The target is a STAS domain-containing protein from Rhodococcus.

Target sequence: MTQDSPASLATLLADPVDTPFDLRVSDGIVHVSGDIDLVTAPRLENTVRGAVTASTTVRLDLSGVEFFSSAGVTALENVLRDLPGGIEAVIAPSPRVMRTLTILGLDRSVPVVADAAELAPR

Starting nanobody, numbered sequentially rather than by an antibody scheme: QVQLVETGGGLVQPGGSLKLSCAASGSVFSIVERGWYRQAPGKQRELVATMLGGGYTHSEDSVKGRFTISRDNAKNTVYLQMNSLKPEDTAVYYCNAYANLGGYKDYWGQGTQVTVSS

This is the structural model for those sequences.
Amino acid sequence: MTQDSPASLATLLADPVDTPFDLRVSDGIVHVSGDIDLVTAPRLENTVRGAVTASTTVRLDLSGVEFFSSAGVTALENVLRDLPGGIEAVIAPSPRVMRTLTILGLDRSVPVVADAAELAPR
Amino acid sequence: QVQLVETGGGLVQPGGSLKLSCAASGSVFSIVERGWYRQAPGKQRELVATMLGGGYTHSEDSVKGRFTISRDNAKNTVYLQMNSLKPEDTAVYYCNAYANLGGYKDYWGQGTQVTVSS
């Protein structure tokens, strides 16, 4: 048996079937749940960029996010750099996520609110 | 589980230095963030310094320029280098790990006392 399949590499690269990460776009709002880490941050970036392109501005609902890494902040900064003003506000980050956004300075680039009621209706 | 053990606390004069260590064991690959907190008598526990996911380090304004978090991955250990210590730095210092073991939880060490006094 001298022929090895790259099955182990393909398994390592396969997305988890039961991952809780999800992105839903509805009425100019991007709803995020699960984790934003090195694996999911590119998907967040692409989805937010697409939603901004389609709707000019979006609101980003982080109420379903339990972990938000520096890769996630980079992803949002990339969108804001390329599409200034495209993210109108970030809604309802948990205290842990809010701390990361504040430490990395995203709150100086986009409003971050604890409750969607702080924003005008769309 | 994740276990955290702090060492390096003690009594030091104002202007002195200490280096705290926090060794992690158990499910160390589940740890996504490490940090140092402190609790002074009569106060709530507060963040001092953190190492975020991706290795970005941060020290809070009250200690910026004086305290630095660092790591030794081979030992699964983070450090807090504390310079130019002041009496108001007196507190129990706790090391923290944020880890996903069937859900995200904060794990805490037992704490180590730092006392800055003439």

Every structure and change in binding described here is a computed prediction, not a measurement.

Engineered into the starting design, the H58L substitution is predicted to loosen binding greatly. His58, in the binder's CDR2, packs against Ile103 on a target helix. Leucine might seem a natural partner for isoleucine, yet this candidate cannot be placed on the target with confidence. The flat shape or polarity of the histidine ring may matter, though the contacts do not say which. His58 stays.

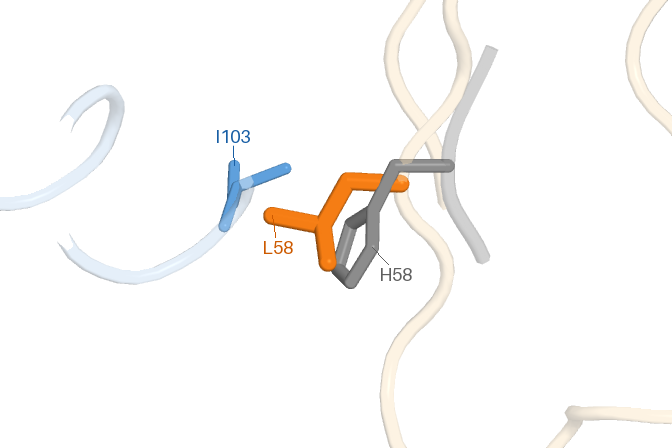
H58L beside target Ile103, laid onto the earlier pose, with the old side chain gray, the new one orange and the target blue. Here and below, any dashes link polar atoms that lie close in one sampled model; the text follows the consensus of the predictions, so the two can differ.

For V32L in CDR1 together with Y56V in CDR2, the prediction is an improvement. Leu32 rests on the target's loop residue Phe67, as valine did, and Val56 takes over the tyrosine's packing against target Leu104. Elsewhere, binder Tyr104 loses its contact with Phe67. A small aliphatic group appears sufficient beside Leu104, but the contacts do not explain the gain, and neither substitution can be credited alone. This candidate becomes the working design.

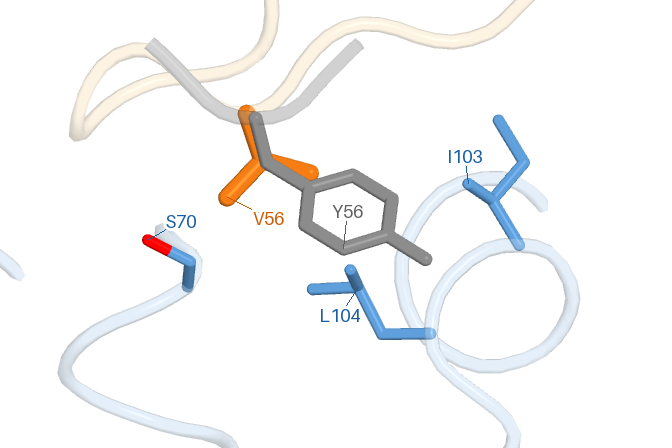
Y56V, with target Ser70, Ile103 and Leu104.

After L32A, G53E and Y104W, predicted affinity improves. Ala32 still reaches target Phe67 despite its small size. In CDR2, Gly53 made backbone hydrogen bonds with target Ser70, which Glu53 gives up for a light touch on Phe67. In CDR3, Trp104 keeps the tyrosine's hydrogen bond to target Asp35 and its packing on Asp35 and Glu66, and adds Phe67, while binder Glu33 loses contact with that ring.

An indole can donate a hydrogen bond while offering a broader face than a phenol, which plausibly suits these mixed acidic and aromatic loops. Because the substitutions arrive together, that remains an inference. All three enter the working design.

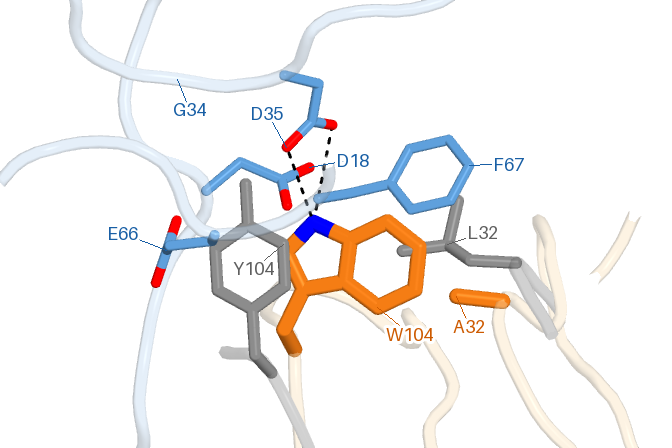
Y104W and L32A, with target Asp18, Gly34, Asp35, Glu66 and Phe67.

The L52Y candidate shows a large loss of predicted affinity. Leu52 in CDR2 lies against the target's helical Ile103 and Leu104. Tyrosine instead packs on Thr100 and Ile103 and hydrogen bonds to Arg99, leaving Leu104 behind. The pose shifts: binder Phe29 meets target Leu13, and binder Asn100 loses its hydrogen bond to target Asp18. The long, rigid ring probably cannot fit where leucine does, and a new hydrogen bond need not repay a disturbed fit. Leu52 is retained.

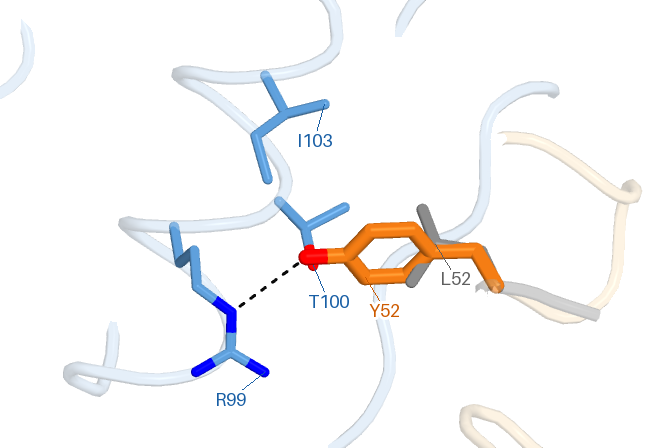
L52Y near target Arg99, Thr100 and Ile103, with the old binder laid onto the new pose.

The binder bearing G103D is expected to engage the target less tightly than the working design does. Gly103 in CDR3 only grazes target Pro16, Val17 and Asp18. Aspartate finds no lasting partner, the pose moves, and the link from binder Asn100 to Asp18 is lost. A carboxylate may be repelled by Asp18, or the loop may need glycine's backbone freedom. The substitution is dropped.

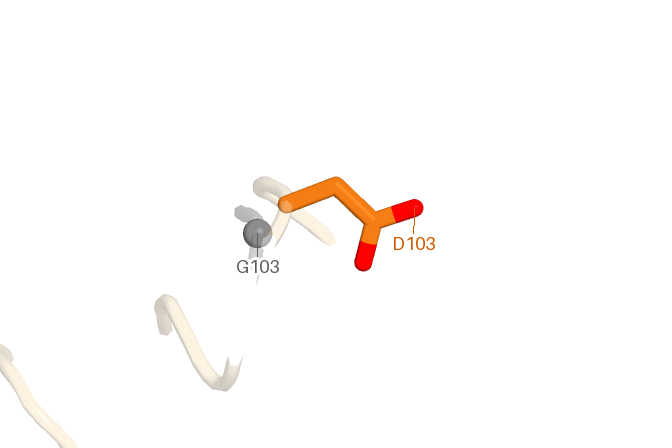
G103D, with the old binder laid onto the new pose and no target residue close enough to draw.

The computed consequence of Y98D for complex formation is a large loss. Tyr98 in CDR3 joins two parts of the target, hydrogen bonding to the backbone of Glu66 in a loop and packing against Arg96 in a helix. With aspartate, no reliable pose emerges. Although it could in principle pair with arginine, it has neither the ring nor a donor at tyrosine's reach. Tyr98 remains.

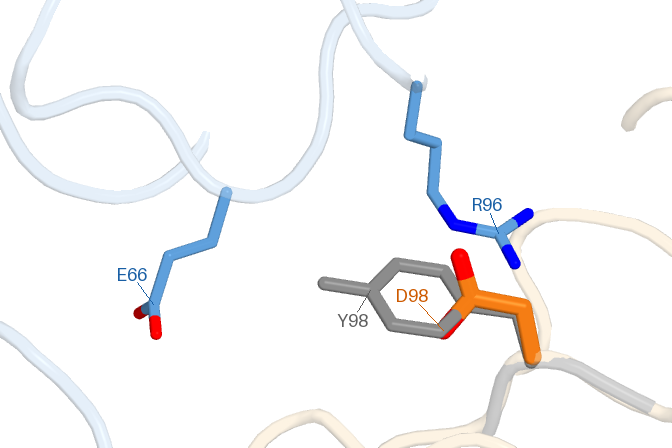
Y98D laid onto the earlier pose, with target Glu66 and Arg96.

Introduced into the working design, Y98G is predicted to weaken binding sharply. Glycine keeps neither of the tyrosine's contacts, and the binder shifts. Its Trp104 now packs on target Arg96 and gives up the hydrogen bond to Asp35. Binder Glu33 loses a salt bridge with target Arg99, and binder Asn100 parts from Asp18. Since removing the side chain introduces no charge, the result suggests that the tyrosine itself holds the surrounding contacts in register. This candidate is set aside.

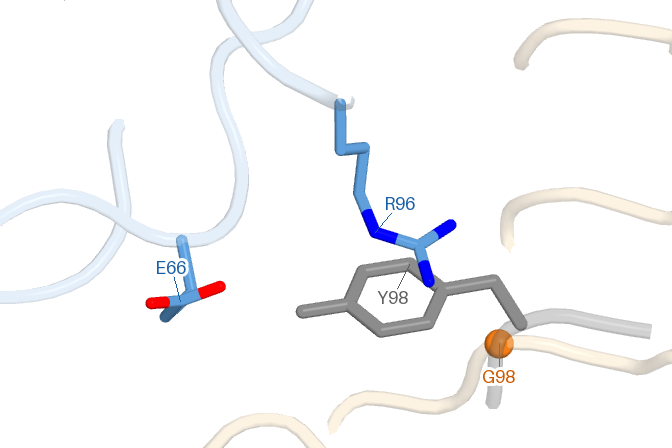
Y98G, with target Glu66 and Arg96.

In summary, D106W is a major predicted setback. Asp106 in CDR3 forms a salt bridge with target Arg96, and the tryptophan candidate has no dependable binding arrangement. Aromatic rings can stack on arginine, but here a compact negative charge appears more useful than a bulky ring. The working design keeps Asp106.

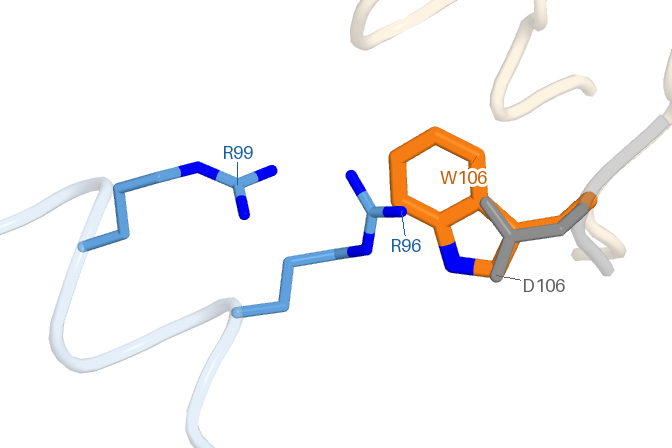
D106W laid onto the earlier pose, with target Arg96 and Arg99.

Predicted affinity after Y98F with G103E is much reduced. The binder adopts a different pose, in which Phe98 packs on target Pro95 and Arg99 instead of Arg96. Without a hydroxyl, it cannot make the hydrogen bond to the Glu66 backbone. Glu103 loses glycine's light contacts with target Pro16 through Asp18. It is tempting to blame the missing hydroxyl, but an acid at binder position 103 was already unfavorable alone, so the causes cannot be separated. Neither substitution is kept.

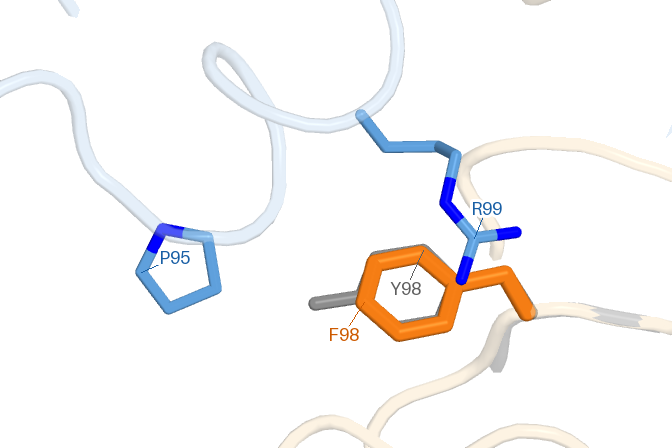
Y98F near target Pro95 and Arg99, with the old binder laid onto the new pose.

Combining T50Y, G102L and W104Y gives a steep fall in predicted affinity. Thr50 in CDR2 only brushed target Ile103, whereas Tyr50 hydrogen bonds to Arg96 and packs on Arg99. Leu102 in CDR3 loses glycine's faint contact with target Pro16 through Asp18. Tyr104 packs on Asp35 and Phe67, but lacks tryptophan's hydrogen bond to Asp35 and its contact with Glu66.

Binder Glu33 and Tyr98 gain packing on Phe67, yet Glu33 and framework Leu47 both let go of Arg99, and Tyr98 loses its bond to the Glu66 backbone. Tyr50 may be crowding established partners away from the arginines, though no one substitution is isolated. The working design is unchanged.

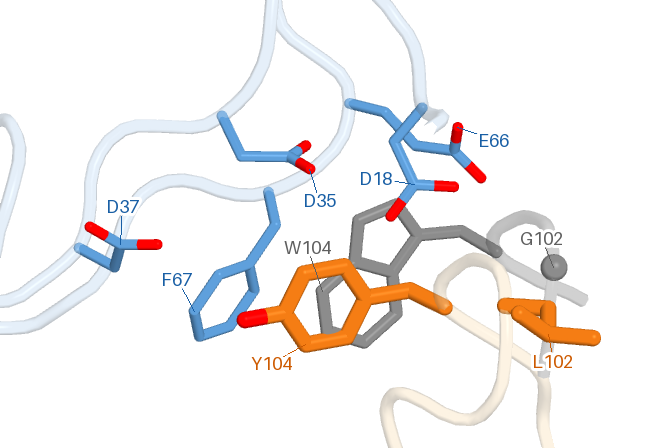
W104Y and G102L, with target Asp18, Asp35, Asp37, Glu66 and Phe67.

The binder bearing E53M and Y98K is expected to hold the target far less tightly than the working design. No convincing pose is found, so the new residues' contacts are unknown. Glu53 had only a marginal contact with target Phe67, while Tyr98 bridged Glu66 and Arg96. Lysine, which removes the ring and would bring positive charge near Arg96, is the likelier cause, although methionine cannot be cleared. Both are discarded.

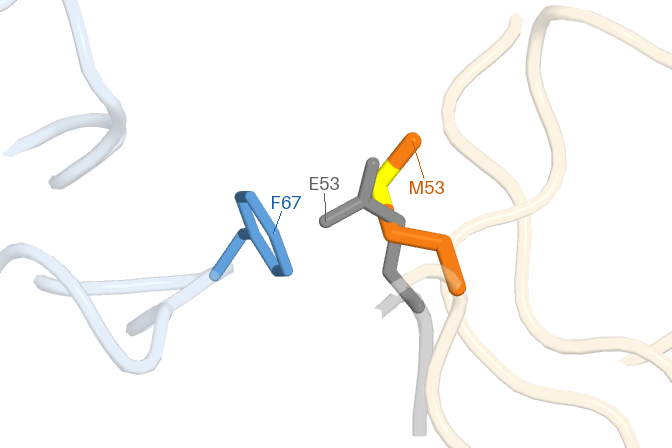
E53M laid onto the earlier pose, with target Phe67.

For V56I with Y98I, the modelled effect on complex formation is a severe loss. Ile56 packs on target Leu104 just as valine does. Ile98 packs on Phe67 and Arg96 but cannot hydrogen bond to the Glu66 backbone. As the pose shifts, binder Trp104 trades its hydrogen bond to target Asp35 for a bond and packing with Asp37, Glu33 loses its salt bridge to Arg96, and Asn100 loses Asp18. In line with the other replacements of Tyr98, this suggests that hydrophobic packing alone is insufficient there. Neither substitution goes forward.

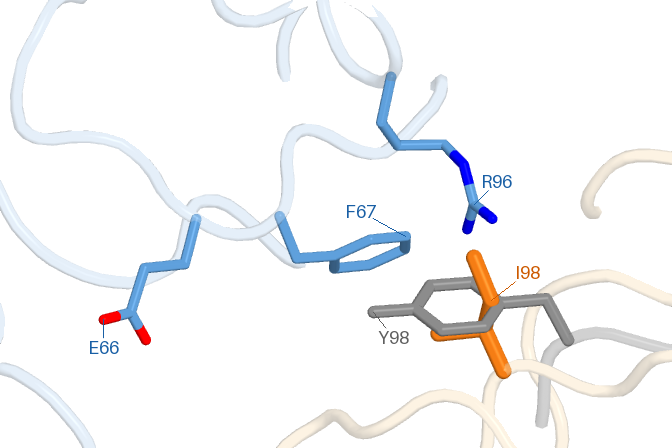
Y98I, with target Glu66, Phe67 and Arg96.

Placed in the working design, V56P roughly preserves predicted binding. Valine's packing on target Leu104 gives way to proline's glancing contact with Ile103 and Leu104. That a looser contact costs so little suggests that binder position 56 is a tolerant one. With no gain on offer, Val56 stays.

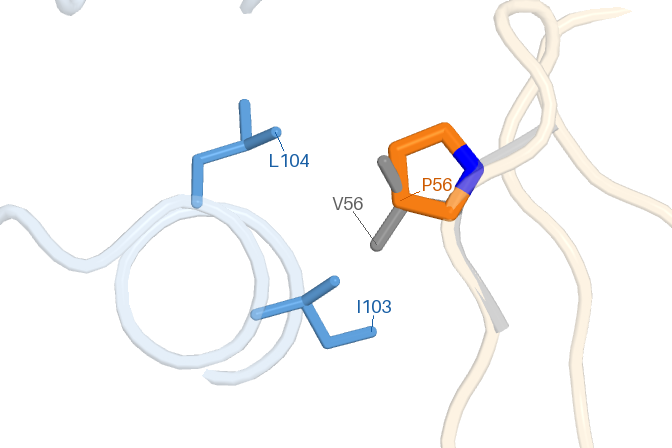
V56P near target Ile103 and Leu104, with the old binder laid onto the new pose.

The verdict on N100E with D106N is a large predicted setback. In the binder's CDR3, Asn100 hydrogen bonds to target Asp18 and Asp106 pairs with target Arg96; after the substitutions, the model cannot settle on a trustworthy pose. Glutamate would set one acid against another, while asparagine keeps aspartate's shape but removes its charge. Either could account for the result, and both are rejected.

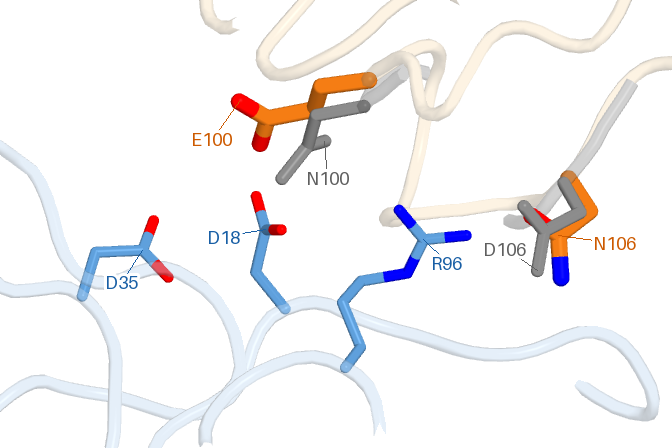
D106N and N100E laid onto the earlier pose, with target Asp18, Asp35 and Arg96.

With N96S, predicted affinity for the target rises. The binder's Asn96, at the base of CDR3, only skims the target's Arg96, and serine makes no steady target contact. Binder Glu33 regains packing on Phe67 and gives up its salt bridge with Arg99, keeping the one with Arg96. The smaller side chain may let its neighbors settle better, but the contacts offer no direct explanation. This candidate becomes the working design.

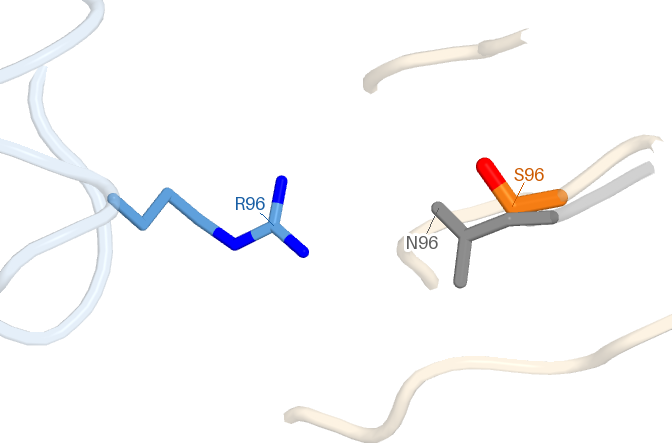
N96S, with target Arg96.

The E33A candidate suffers a heavy loss of predicted affinity. Glu33 in CDR1 packs against target Phe67 and forms a salt bridge with Arg96, and with alanine no credible pose is obtained. Glutamate probably suits this spot because it offers both a short hydrocarbon stretch for the ring and a charge for the arginine. Glu33 is kept.

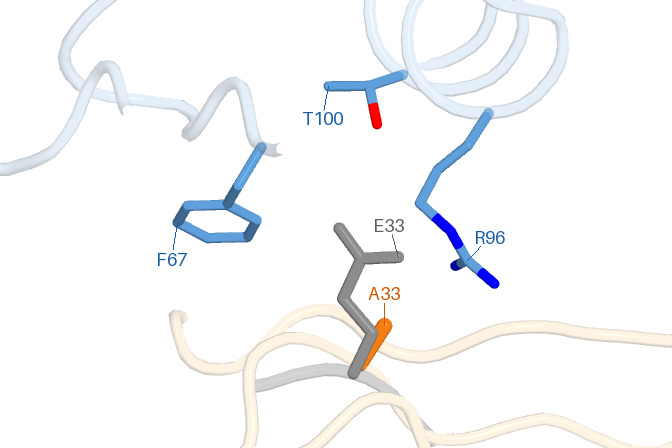
E33A laid onto the earlier pose, with target Phe67, Arg96 and Thr100.

The best design overall carries V32A, G53E, Y56V, N96S and Y104W relative to the start. It is predicted to bind far better than the starting nanobody, and its interface is modelled with confidence.

Final sequence: QVQLVETGGGLVQPGGSLKLSCAASGSVFSIAERGWYRQAPGKQRELVATMLEGGVTHSEDSVKGRFTISRDNAKNTVYLQMNSLKPEDTAVYYCSAYANLGGWKDYWGQGTQVTVSS

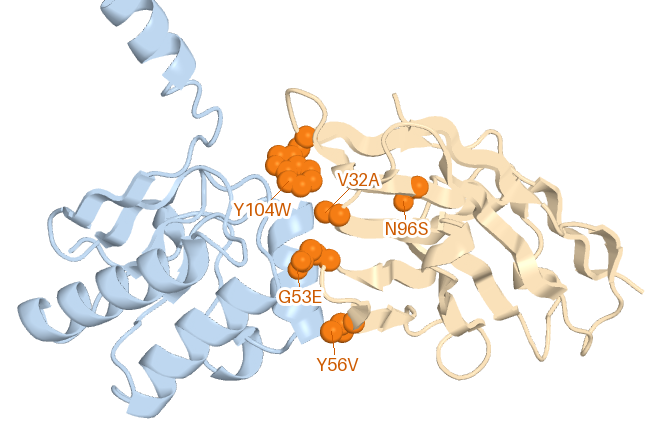
The whole final complex, with the target pale blue, the binder pale orange and side chains that differ from the start as orange spheres.

Against this target, the predictions favor a binder that surrounds Arg96 with acids and a ring: glutamate at binder position 33, aspartate at 106, and tyrosine at 98, which also hydrogen bonds to the Glu66 backbone. On the target loops containing Asp35, Glu66 and Phe67, they favor a broad aromatic donor, with Trp104 appearing in the best design and alanine sufficing at binder position 32. Along the target helix from Arg99 to Leu104, they favor moderately sized side chains, namely Leu47, Leu52 and His58, with valine or proline acceptable at 56. Off the direct interface, serine is preferred to asparagine at binder position 96.

The predictions disfavor replacing Tyr98, removing either acid that pairs with Arg96, putting tyrosine at binder position 52 or leucine at 58, and adding acids to the stretch of CDR3 near target Asp18. New contacts that come at the expense of established ones generally bring no predicted benefit.